A binder for this site on the large ribosomal subunit protein uL10 from Verrucomicrobiota faced a mixed chemical problem: covering a leucine-rich helical surface while accommodating the acidic and polar groups around it. Every complex described here was modeled, and the binding outcomes were predicted from those structures, not measured.

Target sequence: MREEKKYLVDEIGNHLDKSDYFYLTDFDRVSVADTVELRWKLAEHSAEFHVIKNSAMAVVVRNRELPDISEWLKGQTAIVVGGEDPPGVAKALSRFRDEKEKVEVKGGILSGSVLQPGEVAQLADLPPMDSLKAQFLGLLQAPAQRLLSLLEAAPRGFLTVLSAKSEKKDTD

Starting minibinder, 64 residues: QNSSRNSFILPKLRLIKRIIEHTEFSEEQRRAIIEEIEDFIRDYPEEITDRMREVAEEIIEIAQ

This is the structural model for those sequences.
Amino acid sequence: MREEKKYLVDEIGNHLDKSDYFYLTDFDRVSVADTVELRWKLAEHSAEFHVIKNSAMAVVVRNRELPDISEWLKGQTAIVVGGEDPPGVAKALSRFRDEKEKVEVKGGILSGSVLQPGEVAQLADLPPMDSLKAQFLGLLQAPAQRLLSLLEAAPRGFLTVLSAKSEKKDTD
Amino acid sequence: QNSSRNSFILPKLRLIKRIIEHTEFSEEQRRAIIEEIEDFIRDYPEEITDRMREVAEEIIEIAQ
């Protein structure tokens, strides 16, 4: 293995140690200015965006016995790591893609499980990690609330259920 | 569109698993966690998927 690749493998490993999850994205046609803006938005969640070489990432995946993600290690690839708020980080990526039409999520790994791109999109629609943790801990202390109710609650209706009528104020 | 509530059960279970992996719980709390997960598996009306069951069972294992 060339010295350059050994260094890259070690660097990726250090990034993956920052959290128990990561997302994979492309960065096709991403400018320097786009990268600065994206990194700023991710920093709000203590997360980081790193361009990686696919062949080095493949070595890291093998060495750490991570699930097979080789289908995503093609073309231009970056990783998003760090922070304590997987839903918030996913939301930041989703909003950036909606605004810039760049940086598509390929997938991810959370607590040893593979996340398909659709699952990362679902995380983006959930409340922040702190909110879910508070609800779960509350359930354990005041068991009138059932876990099934928490799991079935609409994510956008965490505090309120969607209601188009009340928002419109009689203009139908 | 698709029911967003049902499609979010799996990601919520994954995040709950993460909470349990990173938080110390008392013996009583761990028993309560196991009971709530077992109740979910039993009481979920129709469509506990293989993935949902897998994550739920992992939560039970961690909480034991």
């Amino acid at each position: 293995m060339r010295e350059e690749k050994k260094y890259l493998v070690d660097e990726i490993g250090n990034h993956l140690d920052k959290s128990d999850y990561f997302y994979l994205t492309d960065f096709d046609r991403v400018s320097v200015a786009d990268t600065v803006e994206l990194r700023w938005k991710l920093a709000e969640h203590s997360a980081e965006f790193h361009v990686i070489k696919n062949s080095a990432m493949a070595v890291v995946v093998r060495n750490r016995e991570l699930p097979d993600i080789s289908e995503w290690l093609k073309g231009q690839t970056a990783i998003v790591v760090g922070g304590e708020d997987p839903p918030g980080v996913a939301k930041a990526l989703s909003r950036f893609r909606d605004e810039k039409e760049k940086v598509e999520v390929k997938g991810g790994i959370l607590s040893g499980s593979v996340l398909q791109p659709g699952e990362v999109a679902q995380l983006a629609d959930l409340p922040p990690m702190d909110s879910l943790k508070a609800q779960f801990l509350g359930l354990l202390q005041a068991p009138a609330q059932r876990l099934l109710s928490l799991l079935e609650a609409a994510p956008r209706g965490f505090l309120t259920v969607l209601s188009a009528k009340s928002e419109k104020k009689d203009t139908d | 569109q698709n029911s967003s509530r049902n499609s979010f059960i799996l990601p919520k279970l994954r995040l709950i698993k993460r909470i349990i992996e990173h938080t110390e719980f008392s013996e009583e709390q761990r028993r309560a966690i196991i009971e709530e997960i077992e109740d979910f598996i039993r009481d979920y009306p129709e469509e506990i998927t293989d993935r949902m069951r897998e994550v739920a069972e992992e939560i039970i294992e961690i909480a034991q």

The binder's first helix laid L15, I16 and I19 against a nonpolar stretch of the target that included L123, M129, L132 and F136, while binder R18 reached the acidic target pair D20 and E84. The second helix covered target L139, L140, L147 and L148. Each candidate carried swaps in the best binder so far, called the template.

## Candidate 1

K12S/E36K/D39T was predicted to leave binding about the same, so the template stayed. In the first helix, S12 still touched target L151 but lost lysine's hydrogen bonds to the target backbone. In the second, both swaps removed salt bridges to target R146, and the new residues reached target L140, A142 and A144 instead, perhaps offsetting the loss.

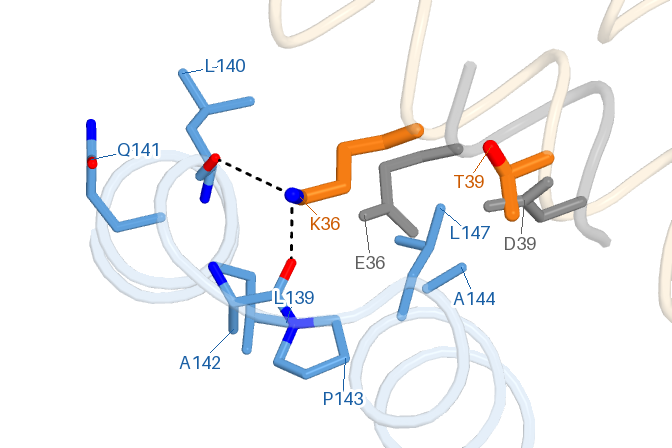
E36K/D39T near target L140, A142 and A144, with old side chains in gray, new ones in orange and target residues in blue. In every panel, a dashed line is a polar contact in that particular model; some don't hold up in repeat predictions, and the text doesn't count them.

## Candidate 2

With L13A/E21K/E36D/D43L, the design was less likely to bind, by the model. In the template, L13 had touched target L151, E21 had hydrogen-bonded to target S111, and E36 and D43 had paired with target R146. Lost packing and charge pairing may have mattered, but the candidate could not be placed reliably on the target.

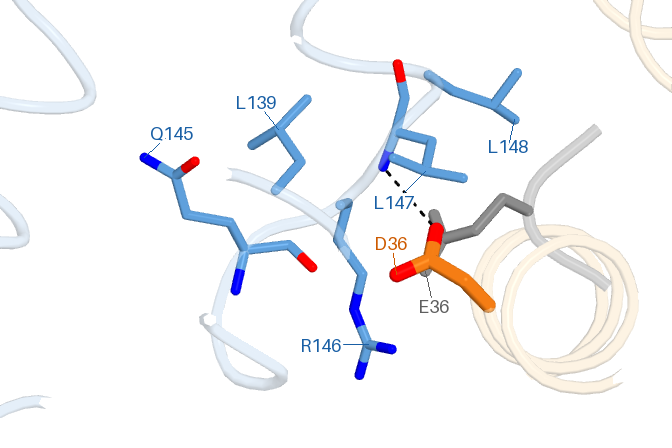
E36D beside target L139, R146 and L147.

## Candidate 3

K12F made little difference to predicted binding and was not kept. Lysine's hydrogen bonds to the backbone of target L150 and A153 gave way to a ring lying against target L147, L150 and L151. Nonpolar contact could apparently substitute for those bonds.

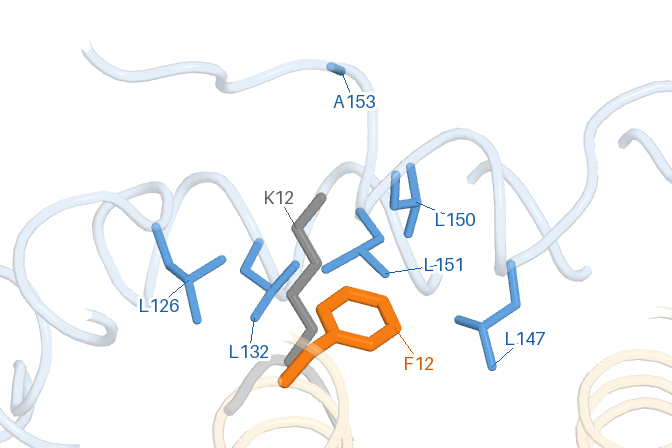
K12F among target L147, L150 and L151.

## Candidate 4

K17R/R18Y/E21Y/F25L was predicted to weaken binding. Binder K17 and E21 had hydrogen-bonded to target S111, R18 had bridged the acidic pair, and the loop residue F25 had covered target L137 and L140. No dependable arrangement emerged to show which change was costly.

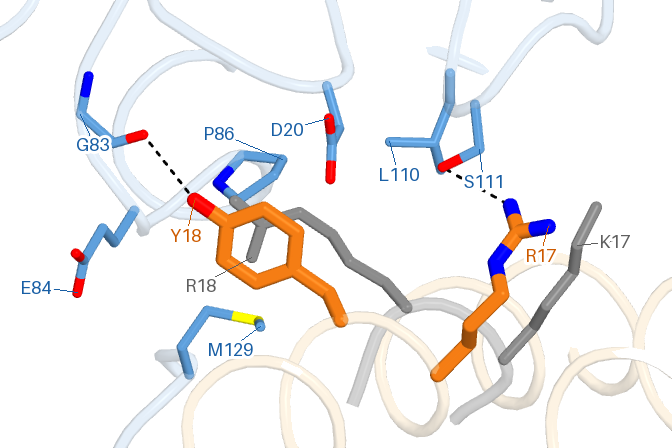
K17R/R18Y near target D20, E84 and S111.

## Candidate 5

L13Y was predicted to impair binding severely. The leucine had rested against target L151 from the first helix, whereas the tyrosine variant had no well-defined binding geometry. A larger, hydroxyl-bearing ring may have fitted poorly in this nonpolar spot.

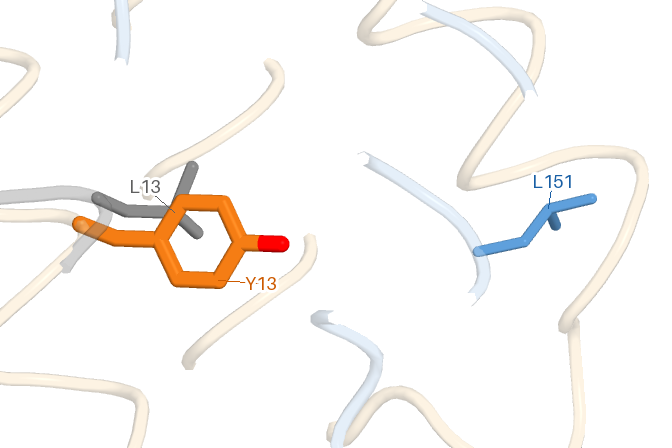
L13Y beside target L151.

## Candidate 6

P11L was predicted to improve binding and entered the template. Leucine kept proline's contacts with target Q122 and L123 and added E119, while binder R14 gained hydrogen bonds to the backbone of target S113 and V114. Binder F8 lost some packing. Leucine reaches farther than proline and has a backbone NH, so it may have both filled the site and regularized the first helix.

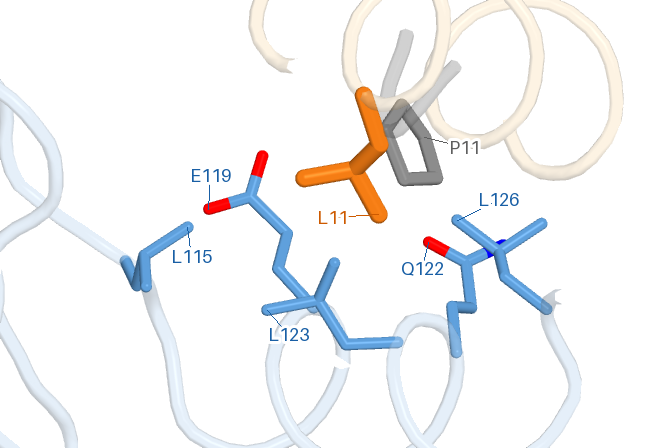
P11L against target E119, Q122 and L123.

## Candidate 7

R5N/R14L/I19Q made the design less likely to bind, by the model. Binder position 5 lost its salt bridge to target E152. L14 lay against target L110 and S113 without arginine's hydrogen bonds to that strand region, and Q19 kept target K133 but left M129 and L132. These first-helix losses came together and could not be weighed separately.

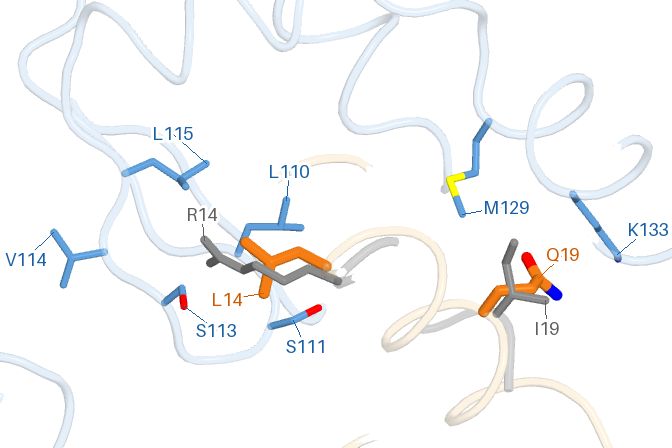
R14L/I19Q near target L110, S113, M129 and K133.

## Candidate 8

L11D/L15V/R18K/F25D was predicted to weaken binding greatly. The new contacts were uncertain, but the swaps put carboxylates where binder L11 and F25 had met target L123 and L137, shortened the central L15 and changed the base facing the acidic pair. Burying charge against leucines is expensive and probably contributed.

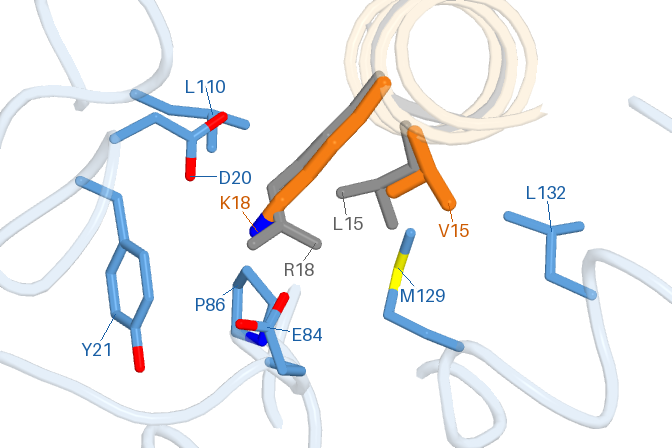
L15V/R18K laid onto the template's pose, near target D20, E84, M129 and L132.

## Candidate 9

After R18E/E47Q/I48L, predicted binding was essentially unchanged, and the template stood. Binder E18 lost both salt bridges and sat near the like-charged target D20, but touched target L110 and hydrogen-bonded to S111. Binder H22 gained a hydrogen bond to target D20, while the swapped loop residues made little or no contact. The arginine's salt bridges thus appeared replaceable.

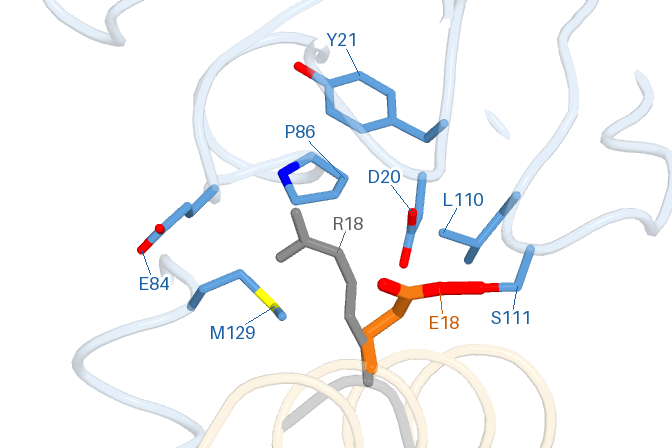
R18E near target D20, L110 and S111.

## Candidate 10

F8Q/L10F/R14N/Y44H was predicted to strengthen binding, and all four swaps were carried forward. Binder Q8 retained contact with target L126 and added hydrogen bonds to the backbone of target L151, E152 and A153, which a phenyl ring cannot make. F10 reached target S113, where leucine had made no steady contact. N14 touched target L110 and hydrogen-bonded to S113, and H44 stayed on target L148. The glutamine's bonds were a plausible source of the gain, although no swap was tested alone.

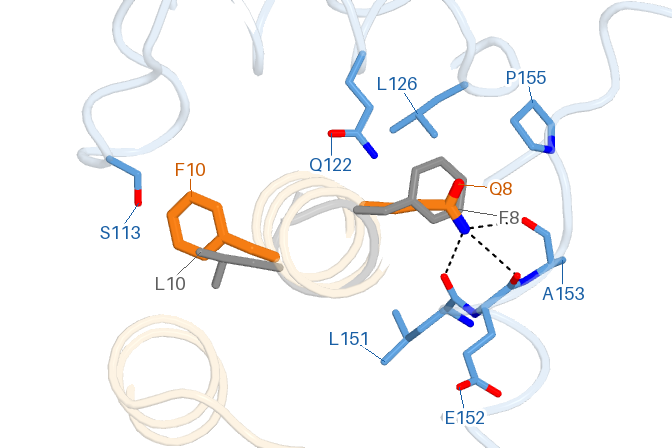
F8Q/L10F near target S113, L126, L151, E152 and A153.

## Candidate 11

The I19V candidate was about as likely to bind as the template, by the model, and was not adopted. The shorter side chain kept target K133 but no longer reached M129 or L132, suggesting that those contacts from position 19 were dispensable.

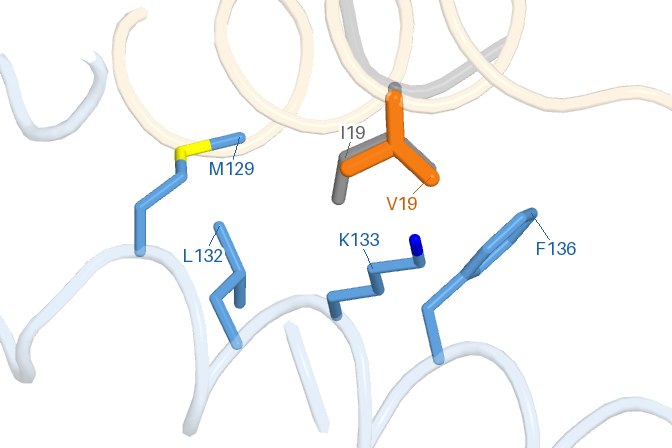
I19V near target M129, L132 and K133.

## Candidate 12

I19P was predicted to impair binding sharply. Like valine, proline touched only target K133, so reduced local packing hardly explained the difference. Proline probably disturbed the first helix, consistent with the distant loss of contacts from binder S4 and R5 to target Q122 and E152.

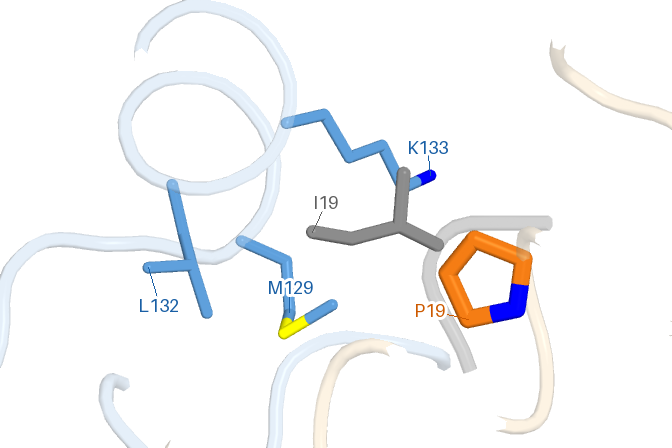
I19P beside target M129, L132 and K133.

## Candidate 13

By the model, I16R/R18Y/E21H/A32Y was far less likely to bind. R16 brought a charge against target F136, previously met by isoleucine. Y18 traded salt bridges for packing, H21 only grazed target D20, and Y32 in the second helix reached target L140 and L147. The cost of burying arginine may have outweighed the added contact, though its effect was not isolated.

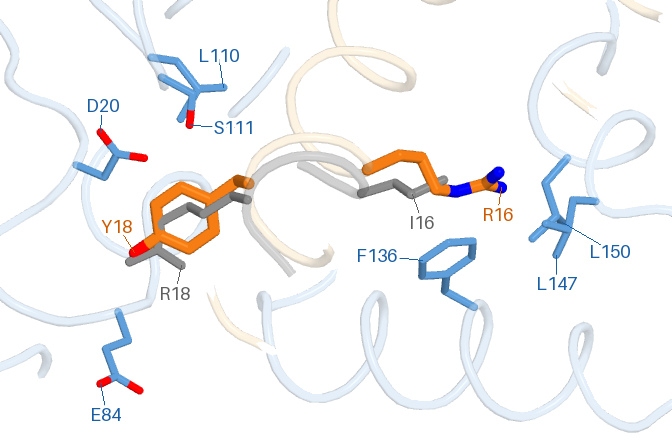
I16R/R18Y near target D20, L110, F136 and L150.

## Candidate 14

L11Q/K12M/R18H/R51K was predicted to weaken binding substantially. Binder L11 had nestled against target L115 and L123, K12 had bonded to the target backbone, R18 had held the acidic pair, and R51 in the third helix had paired with target E119. A polar residue at position 11 was one possible cause, but the modeled complex was too uncertain to tell.

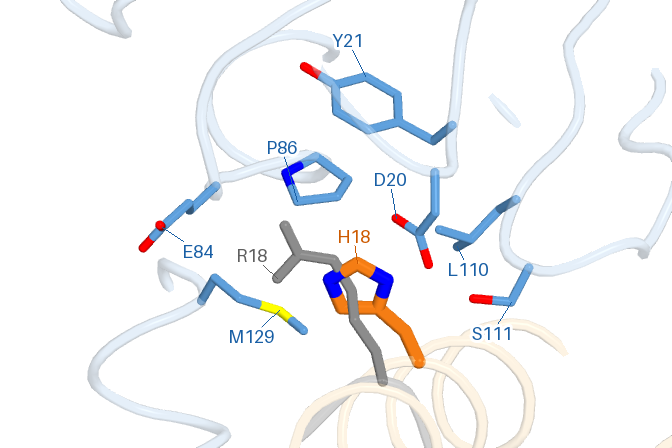
R18H near target D20, E84 and P86.

## Candidate 15

L11F/K12R/L15E left the design much less likely to bind, by the model. F11 spread over more of the target, and R12 preserved lysine's hydrogen bonds to the target backbone. E15, however, abandoned target P86, L110, L123 and M129 and approached the acidic target D85. Placing a carboxylate in this hydrophobic center seemed the likeliest cause.

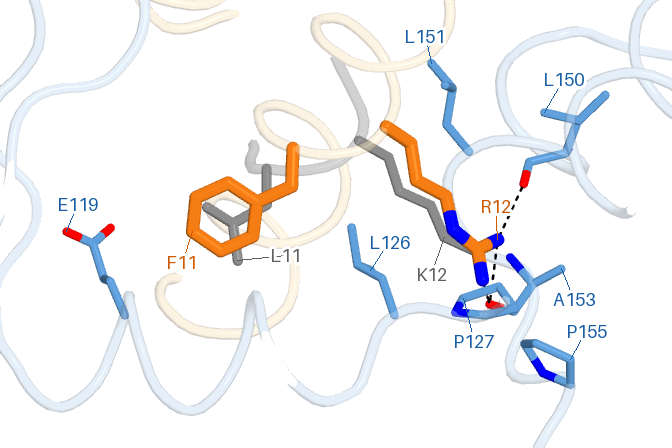
L11F/K12R near target E119, L126, L150 and A153.

## Candidate 16

F10Y/I20K/E36D was predicted to impair binding greatly. The original residues had touched target S113, F136 and L139, respectively, and no trustworthy placement showed what replaced those contacts. Lysine would be expected to suit the phenyl ring of target F136 less well than isoleucine did, though the other swaps may have contributed.

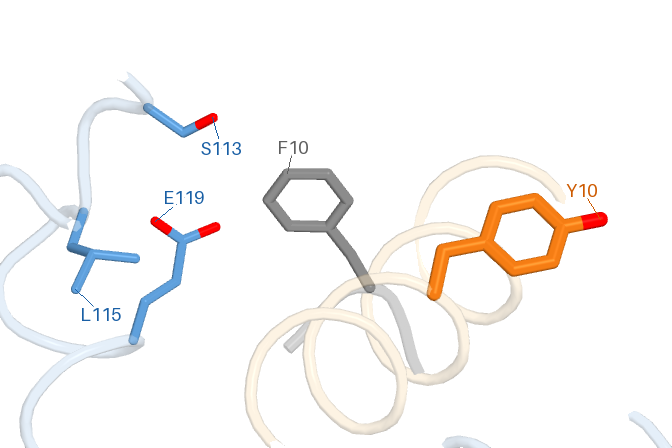
F10Y near target S113, L115 and E119.

## Candidate 17

I9R was predicted to weaken binding. Arginine kept the contact with target L151 and formed a salt bridge to E152, but neighboring binder Q8 lost its hydrogen bonds to the backbone of both residues. The new ion pair may have displaced more useful interactions.

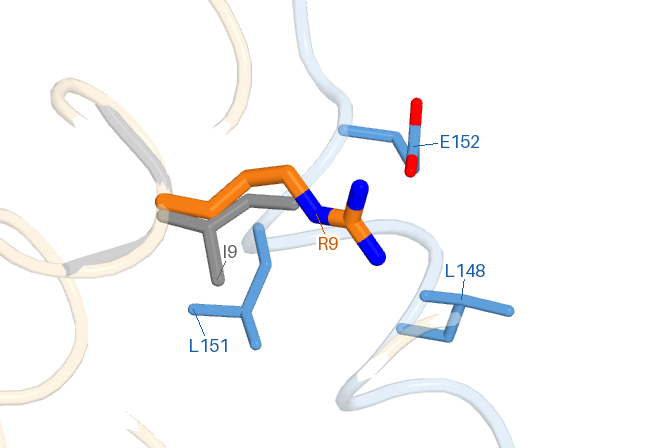
I9R beside target L151 and E152.

## Candidate 18

With R5Y/L13Y/H44F, the design was far less likely to bind, by the model. Y5 exchanged the salt bridge to target E152 for contact with A154, Y13 remained on target L151, and F44 extended from target L148 to F158 and V161. Binder Q8 also lost contacts. Since L13Y alone had been very damaging in an earlier template, it was the leading suspect.

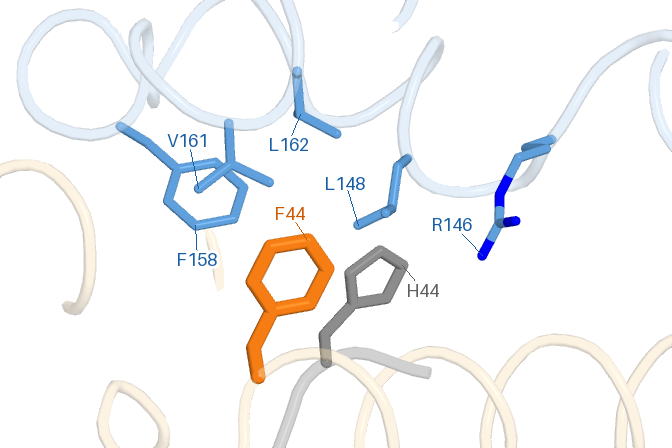
H44F near target L148, F158 and V161.

## Candidate 19

K12I/R18M/E21K was predicted to improve binding, and this candidate became the template. I12 gave up hydrogen bonds to the target backbone but added target L132 to its contacts with L126 and L151. M18 lay along target D20, E84, P86 and M129 without salt bridges. K21 replaced a like-charge encounter with a salt bridge to target D20 and also hydrogen-bonded to target S111. Nonpolar packing and relocated charge pairing may have worked together, but E21K had also appeared in the unfavorable candidate 2, and no single swap could be credited.

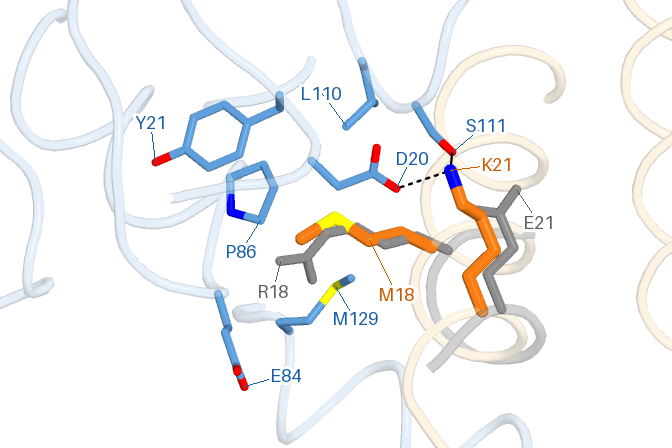
R18M/E21K near target D20, E84, S111 and M129.

## The final design

Candidate 19 was the best overall and, by the model, far more likely to bind than the starting design. It carried F8Q/L10F/P11L/K12I/R14N/R18M/E21K/Y44H.

Final sequence: QNSSRNSQIFLILNLIKMIIKHTEFSEEQRRAIIEEIEDFIRDHPEEITDRMREVAEEIIEIAQ

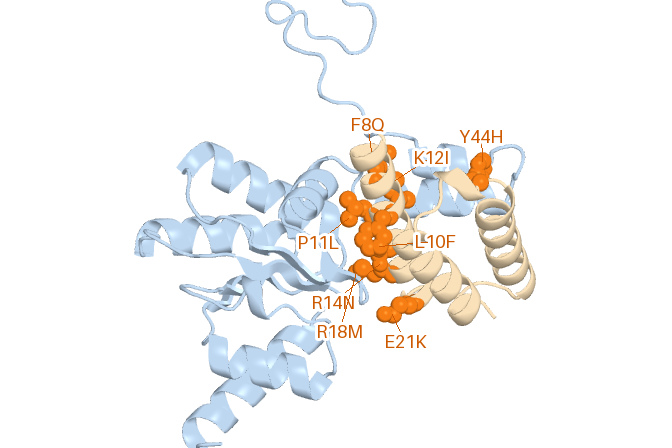
The whole final complex, with the target in pale blue, the binder in pale orange and side chains that differ from the start as orange spheres.

## What the target favored

The predictions favored an unbroken first helix with an aliphatic face. Binder L11 and L15 covered the region around target L123, binder I9, I12 and L13 gathered around target L151, and binder I16 and I20 met target F136. Leucine at position 11 was the only gain isolated by a single swap. Position 12 tolerated varied side chains, and position 19 accepted valine as well as isoleucine. Binder I33 and F40 extended the nonpolar surface but were never varied.

Around this face, the favored designs matched polar groups to specific partners: binder Q8 to the backbone of target L151 through A153, R5 to target E152, N14 to target S113, and K21, alongside a nonpolar M18, to target D20.

The predictions argued against proline at binder position 19, tyrosine at 13 and arginine at 9. Less directly, because the swaps came in groups, they disfavored polar residues at 11 and charges at 15, 16, 20 and 25. They favored keeping the helix, its hydrophobic face and the bonds from binder Q8 intact over simply adding a larger ring or another salt bridge.